The binder, a nanobody, covers a largely helical surface of an HPt domain-containing protein from Hungatella. Structures and binding outcomes alike are predictions, with no measured affinities behind them.

Target sequence: MTDRTLDILKQASVEVEEALARFSGNSMLYEKFLIKFLQDDSFKKIEDAVEARDSQEMLTASHTLKGVAGNLGFVALMDACAEMVKQLRSNNMEGALEAYPGVKETYETVCAAINSMEDMGG

Starting binder: QWQLVESGGGLVQAGGSLRLSCTASGRIDDADIMGWYRQTAGNEREWVAYIESDGSSDYADSVKGRFTISRDNAKNTVYLQMNSLKPEDTAVYYCAAYGLDPYGEPGGEDFVSWGQGTPVTVSS

Predicted starting complex, target first:
């Protein structure tokens, strides 16, 4: 992992060292999973479920994105998803809808960071 | 819950060969990446090789040209063919699977599943 890639991820509040521990320090493998995250459809599922007011699918998809985000070190996104999960488990649809903008914002931030590290190359 | 079981370890003389197997209780098609790691006493776990679902693979520099990873999805099995073994290859070898459960908790076994390990000893 280059110093520039590390800087891009840290500016997006990614906890790189904690995430790397799950890959036993294999930064090449970690970067591959970061790129694979751009293909993850959990956020799209949240977006669709929010539009449909489908609380069960909102819970399933937000819990999934929380787990993926946590494993990759996207702590802000993980926390935003956790808030949505908490509200849904409390049967609070209004609270879950209020949490959605935070999920979208943190998701877009990490995706922009991942795209920047690809565009800038090594 | 996924289970990974390694086999094929043992004692072998330097220059010899071993083939490690890792059989999964679930479909390995669901894993984005399968891999092998190794660990010696008192040291950090070291990455050895990985293989992606499309068969793309890569290796640690210390084993390139000597080790080959492969997967047989029909048998739910990943292999590590180890040739030209050296005493420094002595370790407990662990199979790993990544991306198995999208509902897993952060850092939980559902995202990364590990086997129990299979010991390999290479004598000089």
């Amino acid at each position: 992992m280059t110093d520039r890639t590390l800087d891009i991820l840290k500016q997006a509040s990614v906890e790189v060292e904690e995430a790397l521990a799950r890959f036993s320090g294999n930064s090449m493998l970690y970067e591959k999973f970061l790129i694979k995250f751009l293909q993850d459809d959990s956020f799209k599922k949240i977006e669709d479920a929010v539009e449909a007011r489908d609380s069960q699918e909102m819970l399933t998809a937000s819990h999934t994105l929380k787990g993926v985000a946590g494993n990759l070190g996207f702590v802000a996104l993980m926390d935003a998803c956790a808030e949505m999960v908490k509200q849904l488990r409390s049967n609070n649809m209004e609270g879950a809808l209020e949490a959605y903008p935070g999920v979208k914002e943190t998701y877009e931030t990490v995706c922009a960071a991942i795209n920047s590290m690809e565009d800038m190359g090594g | 819950q996924w289970q990974l079981v390694e086999s094929g370890g043992g004692l072998v003389q330097a220059g010899g060969s071993l083939r490690l197997s890792c059989t999964a209780s679930g479909r390995i098609d669901d894993a984005d990446i399968m891999g092998w790691y190794r660990q010696t006493a008192g040291n950090e776990r070291e990455w050895v090789a990985y293989i992606e679902s499309d068969g793309s693979s890569d290796y640690a520099d210390s084993v390139k040209g000597r080790f080959t990873i492969s997967r047989d999805n029909a048998k739910n099995t990943v292999y590590l063919q180890m040739n030209s073994l050296k005493p420094e290859d002595t370790a407990v070898y662990y199979c790993a699977a990544y991306g198995l459960d999208p509902y897993g908790e952060p850092g939980g076994e559902d995202f990364v599943s590990w086997g129990q390990g299979t010991p390999v000893t290479v004598s000089s």

Numbering is sequential along each chain and follows no antibody scheme. Each variant carries one or two replacements in the binder and is compared with the working design, the best so far. The starting binder has no reliably predicted position on the target.

There is reason to expect that G to I at position 107, in CDR3, makes binding weaker. Isoleucine adds bulk and restricts the backbone, but neither version settles on the target, so contacts cannot explain the loss. G107 stays.

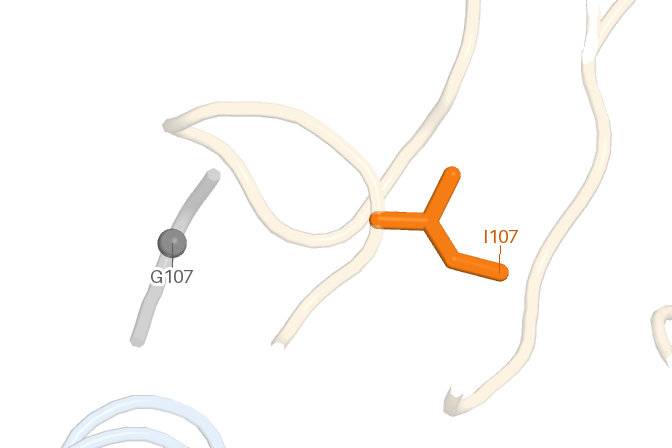
G to I at position 107, with the old binder laid onto the new pose, the old side chain gray and the new one orange; target residues, blue in close-ups, are too distant to appear. Each close-up shows one of several predicted models, with close polar atoms joined by dashes; the text goes by what most predictions agree on, which may be fewer bonds.

The predicted verdict on Y to A at position 50, in CDR2, with G to D at position 107 is steady binding. Removing a ring and adding a charge leaves the placement uncertain, and neither replacement is kept.

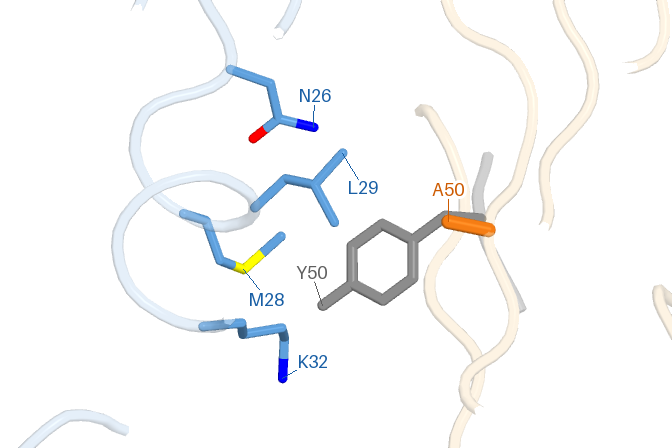
Y to A at position 50, with target N26, M28, L29 and K32.

For A to P at position 31, in CDR1, the computed binding call is unchanged. Proline can stiffen a loop, but no dependable pose emerges, and A31 remains.

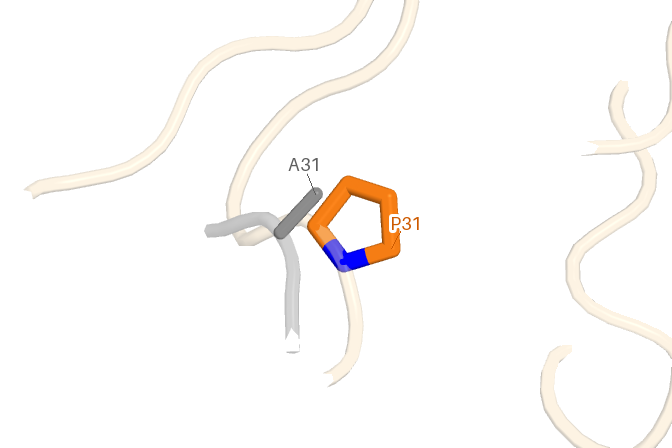
A to P at position 31, with no target residue near enough to draw.

The binder with S to A at position 57, in CDR2, and F to P at position 111, in CDR3, is expected to bind less avidly than the working design. It gives up a hydroxyl and an aromatic ring, but with no trustworthy pose and both changed at once, the cause is unresolved. Both replacements are dropped.

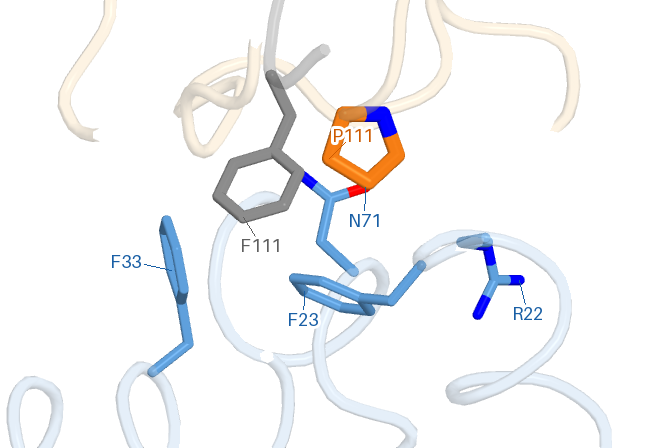
F to P at position 111, with target R22, F23, F33 and N71.

There is reason to expect that D to K at position 101 and E to D at position 109, both in CDR3, make binding stronger. The binder now takes up a defined pose. Its K101 forms salt bridges with target D40 and D41 and rests against T64, although the target's positive K45 is close. Binder D109 makes no lasting contact. Reversing a negative charge beside two aspartates is a plausible cause, but the replacements are not tested separately. Both enter the working design.

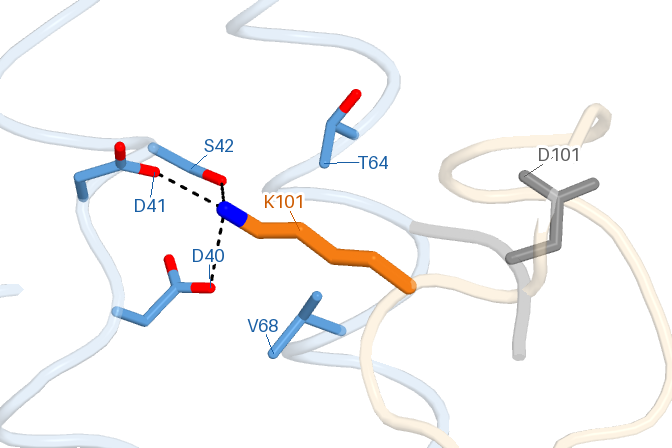
D to K at position 101, with target D40, D41, S42, T64 and V68.

The modelled verdict on D to Y at position 58, in CDR2, is steady binding. The aspartate only grazes target M28, whereas the tyrosine lies against target K32 and hydrogen-bonds to it. Binder Y50 trades its contact with K32 for a hydrogen bond to target N26, and binder Y37 meets target S24. The rearrangement brings no apparent net benefit, and D58 stays.

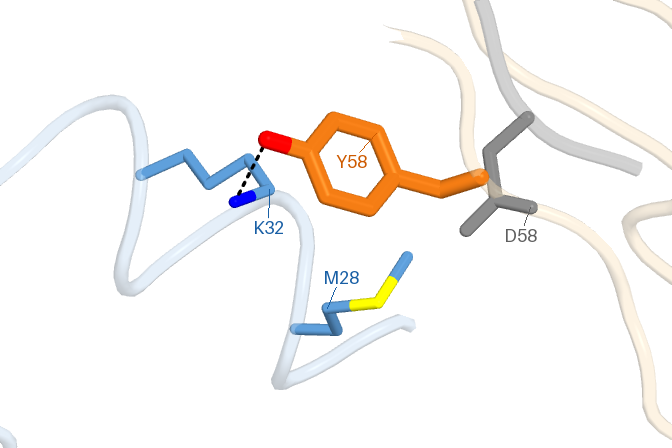
D to Y at position 58, with target M28 and K32.

For D to Y at position 58 combined with P to S at position 106, in CDR3, the predicted binding call is unchanged. Y58 again leans on target K32. Serine loses the proline's backbone hydrogen bond to target H63 and its packing against T64, suggesting that these contacts are either minor or compensated. Neither replacement is carried forward.

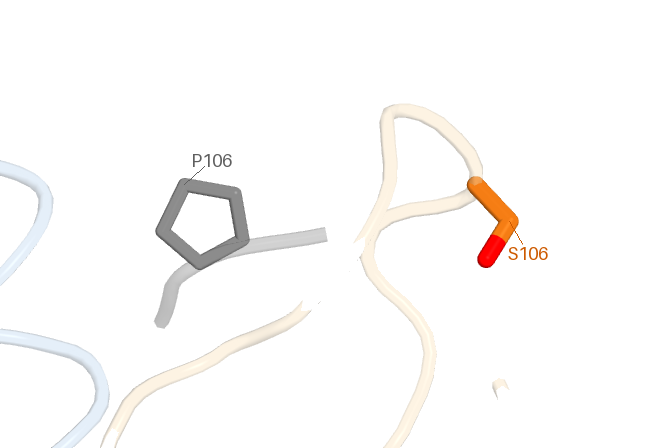
P to S at position 106, with the old binder laid onto the new pose and no target residue in range.

The binder with G to E at position 104, in CDR3, is expected to bind about as avidly as the working design. Neither residue holds a target contact, so the added charge appears to have no partner. G104 stays.

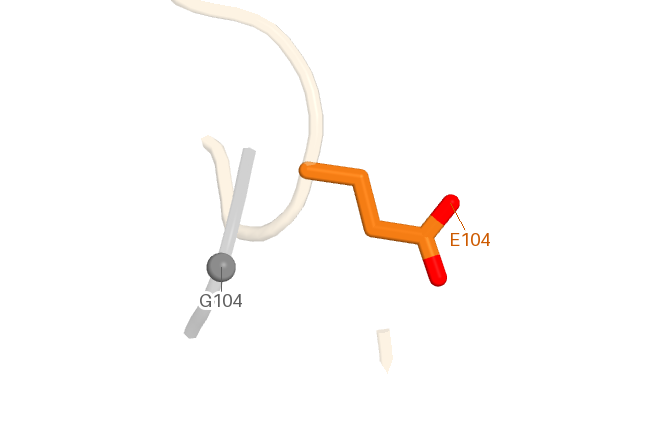
G to E at position 104, with no target residue near enough to draw.

There is reason to expect that Y to F at position 50 makes binding stronger. The tyrosine sits against target L29 and K32, while the phenylalanine lies on the nonpolar pair M28 and L29. Binder D58 also gains a salt bridge with target K32. Removing the hydroxyl probably lets the ring fit the hydrophobic patch better and leaves the lysine to a charged partner. F50 joins the working design.

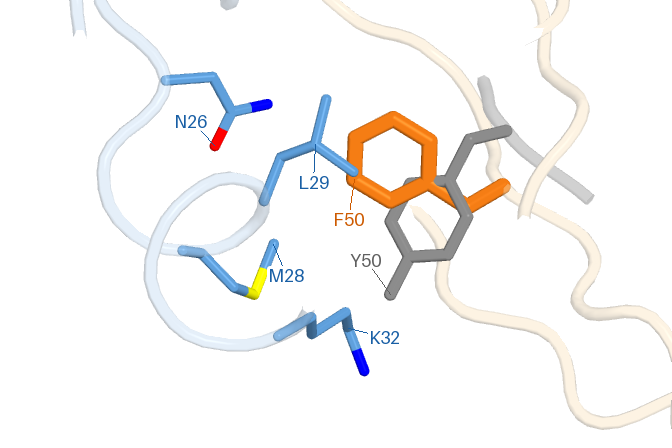
Y to F at position 50, with target N26, M28, L29 and K32.

The computed verdict on G to E at position 104, now alongside F50, is steady binding. Like the glycine, the glutamate finds no stable partner, and binder K101 loses its packing against target T64 at no evident cost. The replacement is not kept.

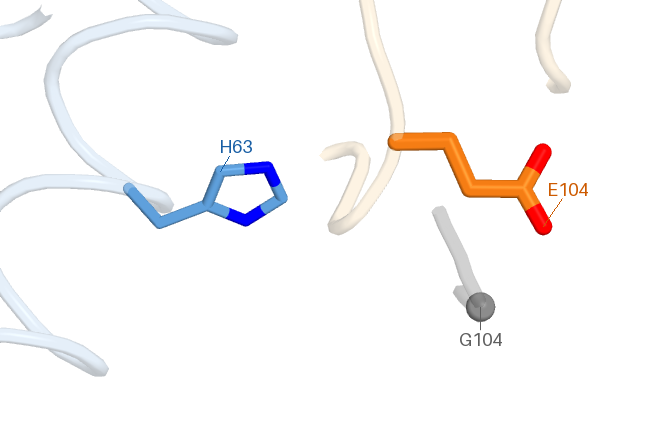
G to E at position 104, with the old binder laid onto the new pose and target H63 drawn.

For I to V at position 33, in CDR1, with F to Y at position 50, the predicted binding call is weakened. Binder I33 spans target L29, K32, F33 and K36, whereas the shorter valine reaches neither lysine. The restored tyrosine leaves target M28 and L29 for K32, and binder D58 loses its salt bridge. New packing of binder Y37 on target S24 and binder E52 on target K32 does not make up the difference. Undoing F50 could explain the loss alone, so the valine's share is unknown. I33 and F50 stay.

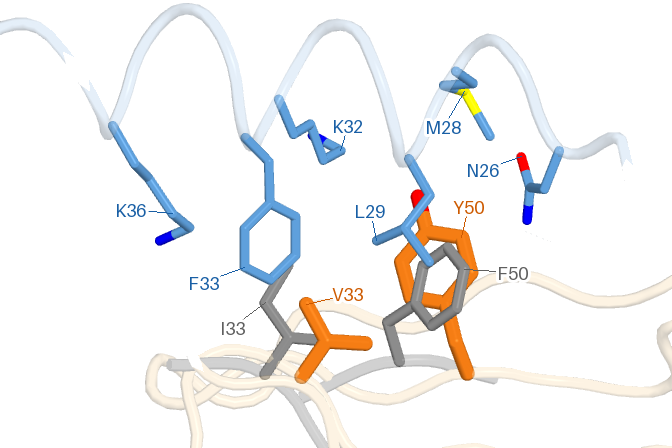
I to V at position 33 and F to Y at position 50, with target N26, M28, L29, K32, F33 and K36.

The binder with K to H at position 101 and P to Q at position 106 is expected to bind about as avidly as the working design. Histidine exchanges the lysine's salt bridges for a hydrogen bond to target D40, lies against T64 and V68, and avoids the like-charge approach to K45. Glutamine loses the proline's contact with target H63, while binder P102 meets target G67 and binder F111 meets target R22. Gains and losses seem to cancel, and the pair is set aside.

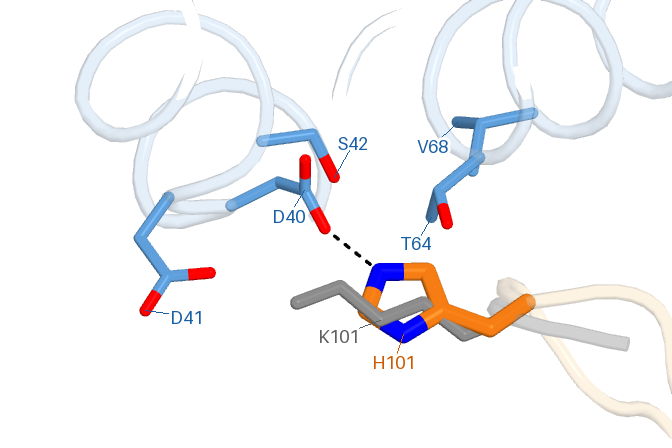
K to H at position 101, with target D40, D41, S42, T64 and V68.

There is reason to expect that F to K at position 50 with Y to D at position 98, in CDR3, makes binding far weaker. In the working design, F50 covers target M28 and L29, and Y98 covers target F23, L29 and F33. With both rings replaced, the binder has no reliable pose. Charged groups are costly to bury against nonpolar side chains, which likely explains the loss, though neither replacement can be singled out. Both are rejected.

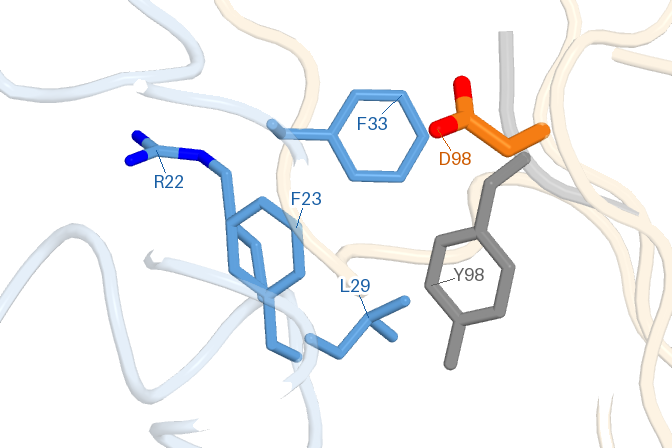
Y to D at position 98, with the variant laid onto the earlier design's pose beside target R22, F23, L29 and F33.

The predicted verdict on G to Q at position 108, in CDR3, is steady binding. Glycine merely brushes target N71 and glutamine makes no persistent contact, so little seems to be at stake. G108 remains.

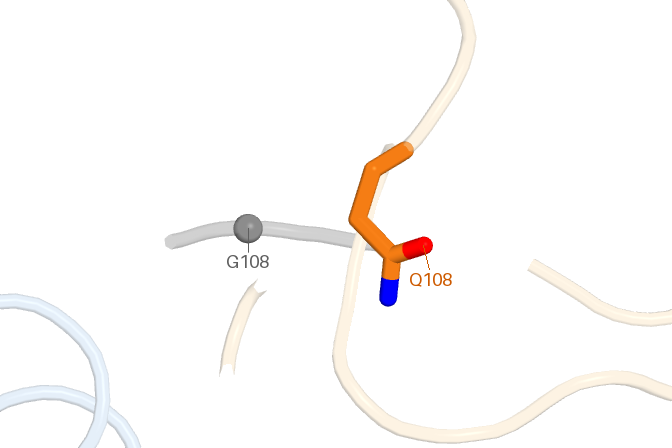
G to Q at position 108, with the old binder laid onto the new pose and no target residue in range.

For F to I at position 111, the computed binding call is improved. Both side chains touch target F23 and N71, but isoleucine reaches R22 in place of F33. Binder F50 gains packing against target N26 and binder Y98 a hydrogen bond to target S24, while binder K101 loses its salt bridge to target D40 and its contact with T64. The smaller, branched side chain may let the binder seat more closely on the target loop bearing S24 and N26. I111 enters the working design.

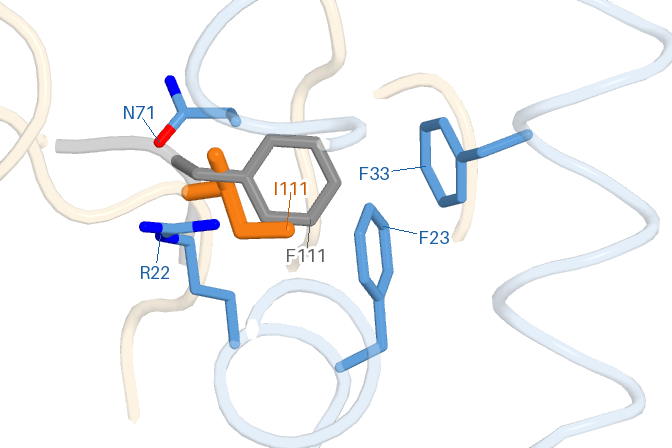
F to I at position 111, with target R22, F23, F33 and N71.

The binder with F to Q at position 50 and I to W at position 111 is expected to bind far less avidly than the working design. Glutamine hydrogen-bonds to target N26 but gives up the ring's packing on N26, M28 and L29. Tryptophan keeps the isoleucine's partners, and binder P106 regains target H63. Lost hydrophobic cover is the more visible explanation, although the tryptophan's bulk may contribute. Neither is kept.

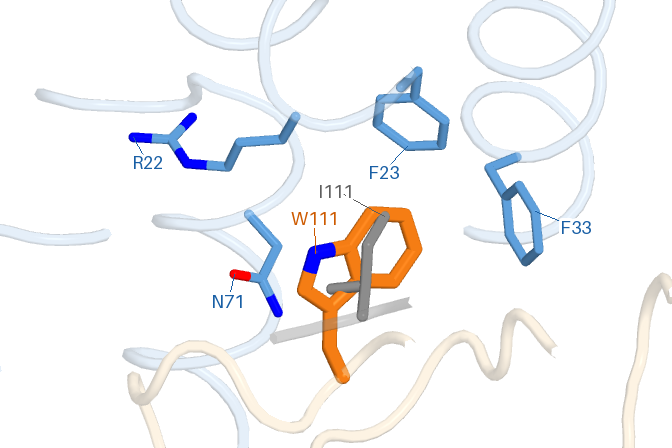
I to W at position 111, with target R22, F23, F33 and N71.

There is reason to expect that F to V at position 50 with D to L at position 109 makes binding weaker. Valine scarcely reaches target M28 and seems too small to stand in for the ring, and binder Y98 loses its hydrogen bond to target S24. L109 turns a glancing contact with target N71 into a backbone hydrogen bond, binder W47 meets target N26, and binder K101 recovers target D40 and T64. These gains apparently fall short, and the working design stands.

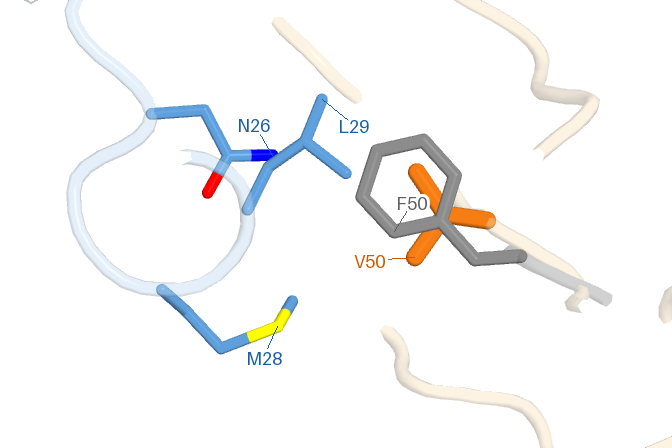
F to V at position 50, with target N26, M28 and L29.

The modelled verdict on D to S at position 109 is steady binding. The aspartate's faint contact with target N71 disappears, and binder K101 regains its salt bridge with target D40 to no clear advantage. D109 stays.

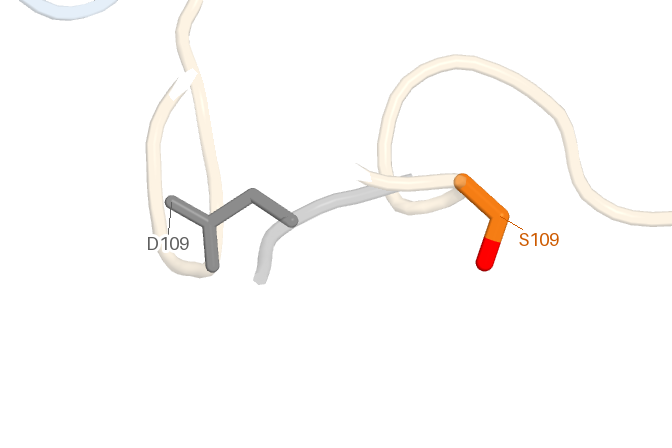
D to S at position 109, with the old binder laid onto the new pose and no target residue in range.

The best design overall carries Y to F at position 50, D to K at position 101, E to D at position 109 and F to I at position 111. It is predicted to bind far better than the starting binder, and its interface is modelled with moderate confidence.

Final binder: QWQLVESGGGLVQAGGSLRLSCTASGRIDDADIMGWYRQTAGNEREWVAFIESDGSSDYADSVKGRFTISRDNAKNTVYLQMNSLKPEDTAVYYCAAYGLKPYGEPGGDDIVSWGQGTPVTVSS

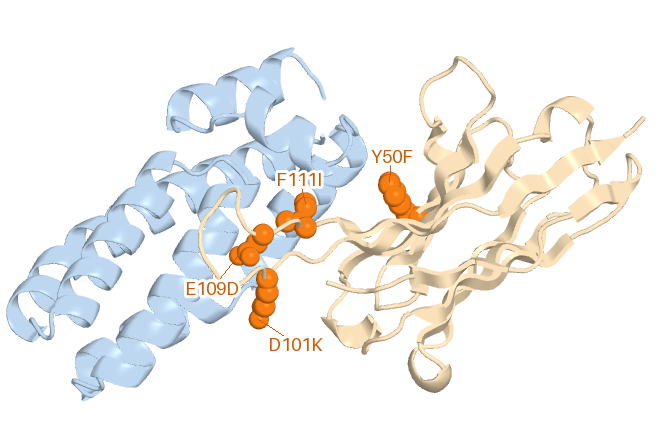
The whole final complex, with the target pale blue, the binder pale orange and the side chains that differ from the start as orange spheres.

The predictions favor a binder that covers the target's hydrophobic F23, M28, L29 and F33 with nonpolar side chains. Phenylalanine is preferred to tyrosine at binder position 50, and isoleucine to phenylalanine at 111. Binder I33, Y98 and L100, helped by D32 and framework W47, complete this cover, while the acidic E52 and D58 pair with target K32, and E52 also with K36. Lysine at binder position 101, introduced with D109, is favored over the starting aspartate near target D40 and D41. Its salt bridges seem dispensable, however, and histidine serves about as well in a paired variant.

Replacements at binder positions 104, 106 and 108, which make no stable target contact, offer no predicted gain. The changes to avoid, each seen only as part of a pair, are charges in place of the rings at 50 and 98, glutamine or valine in place of F50, a shorter side chain at 33, and proline or tryptophan at 111.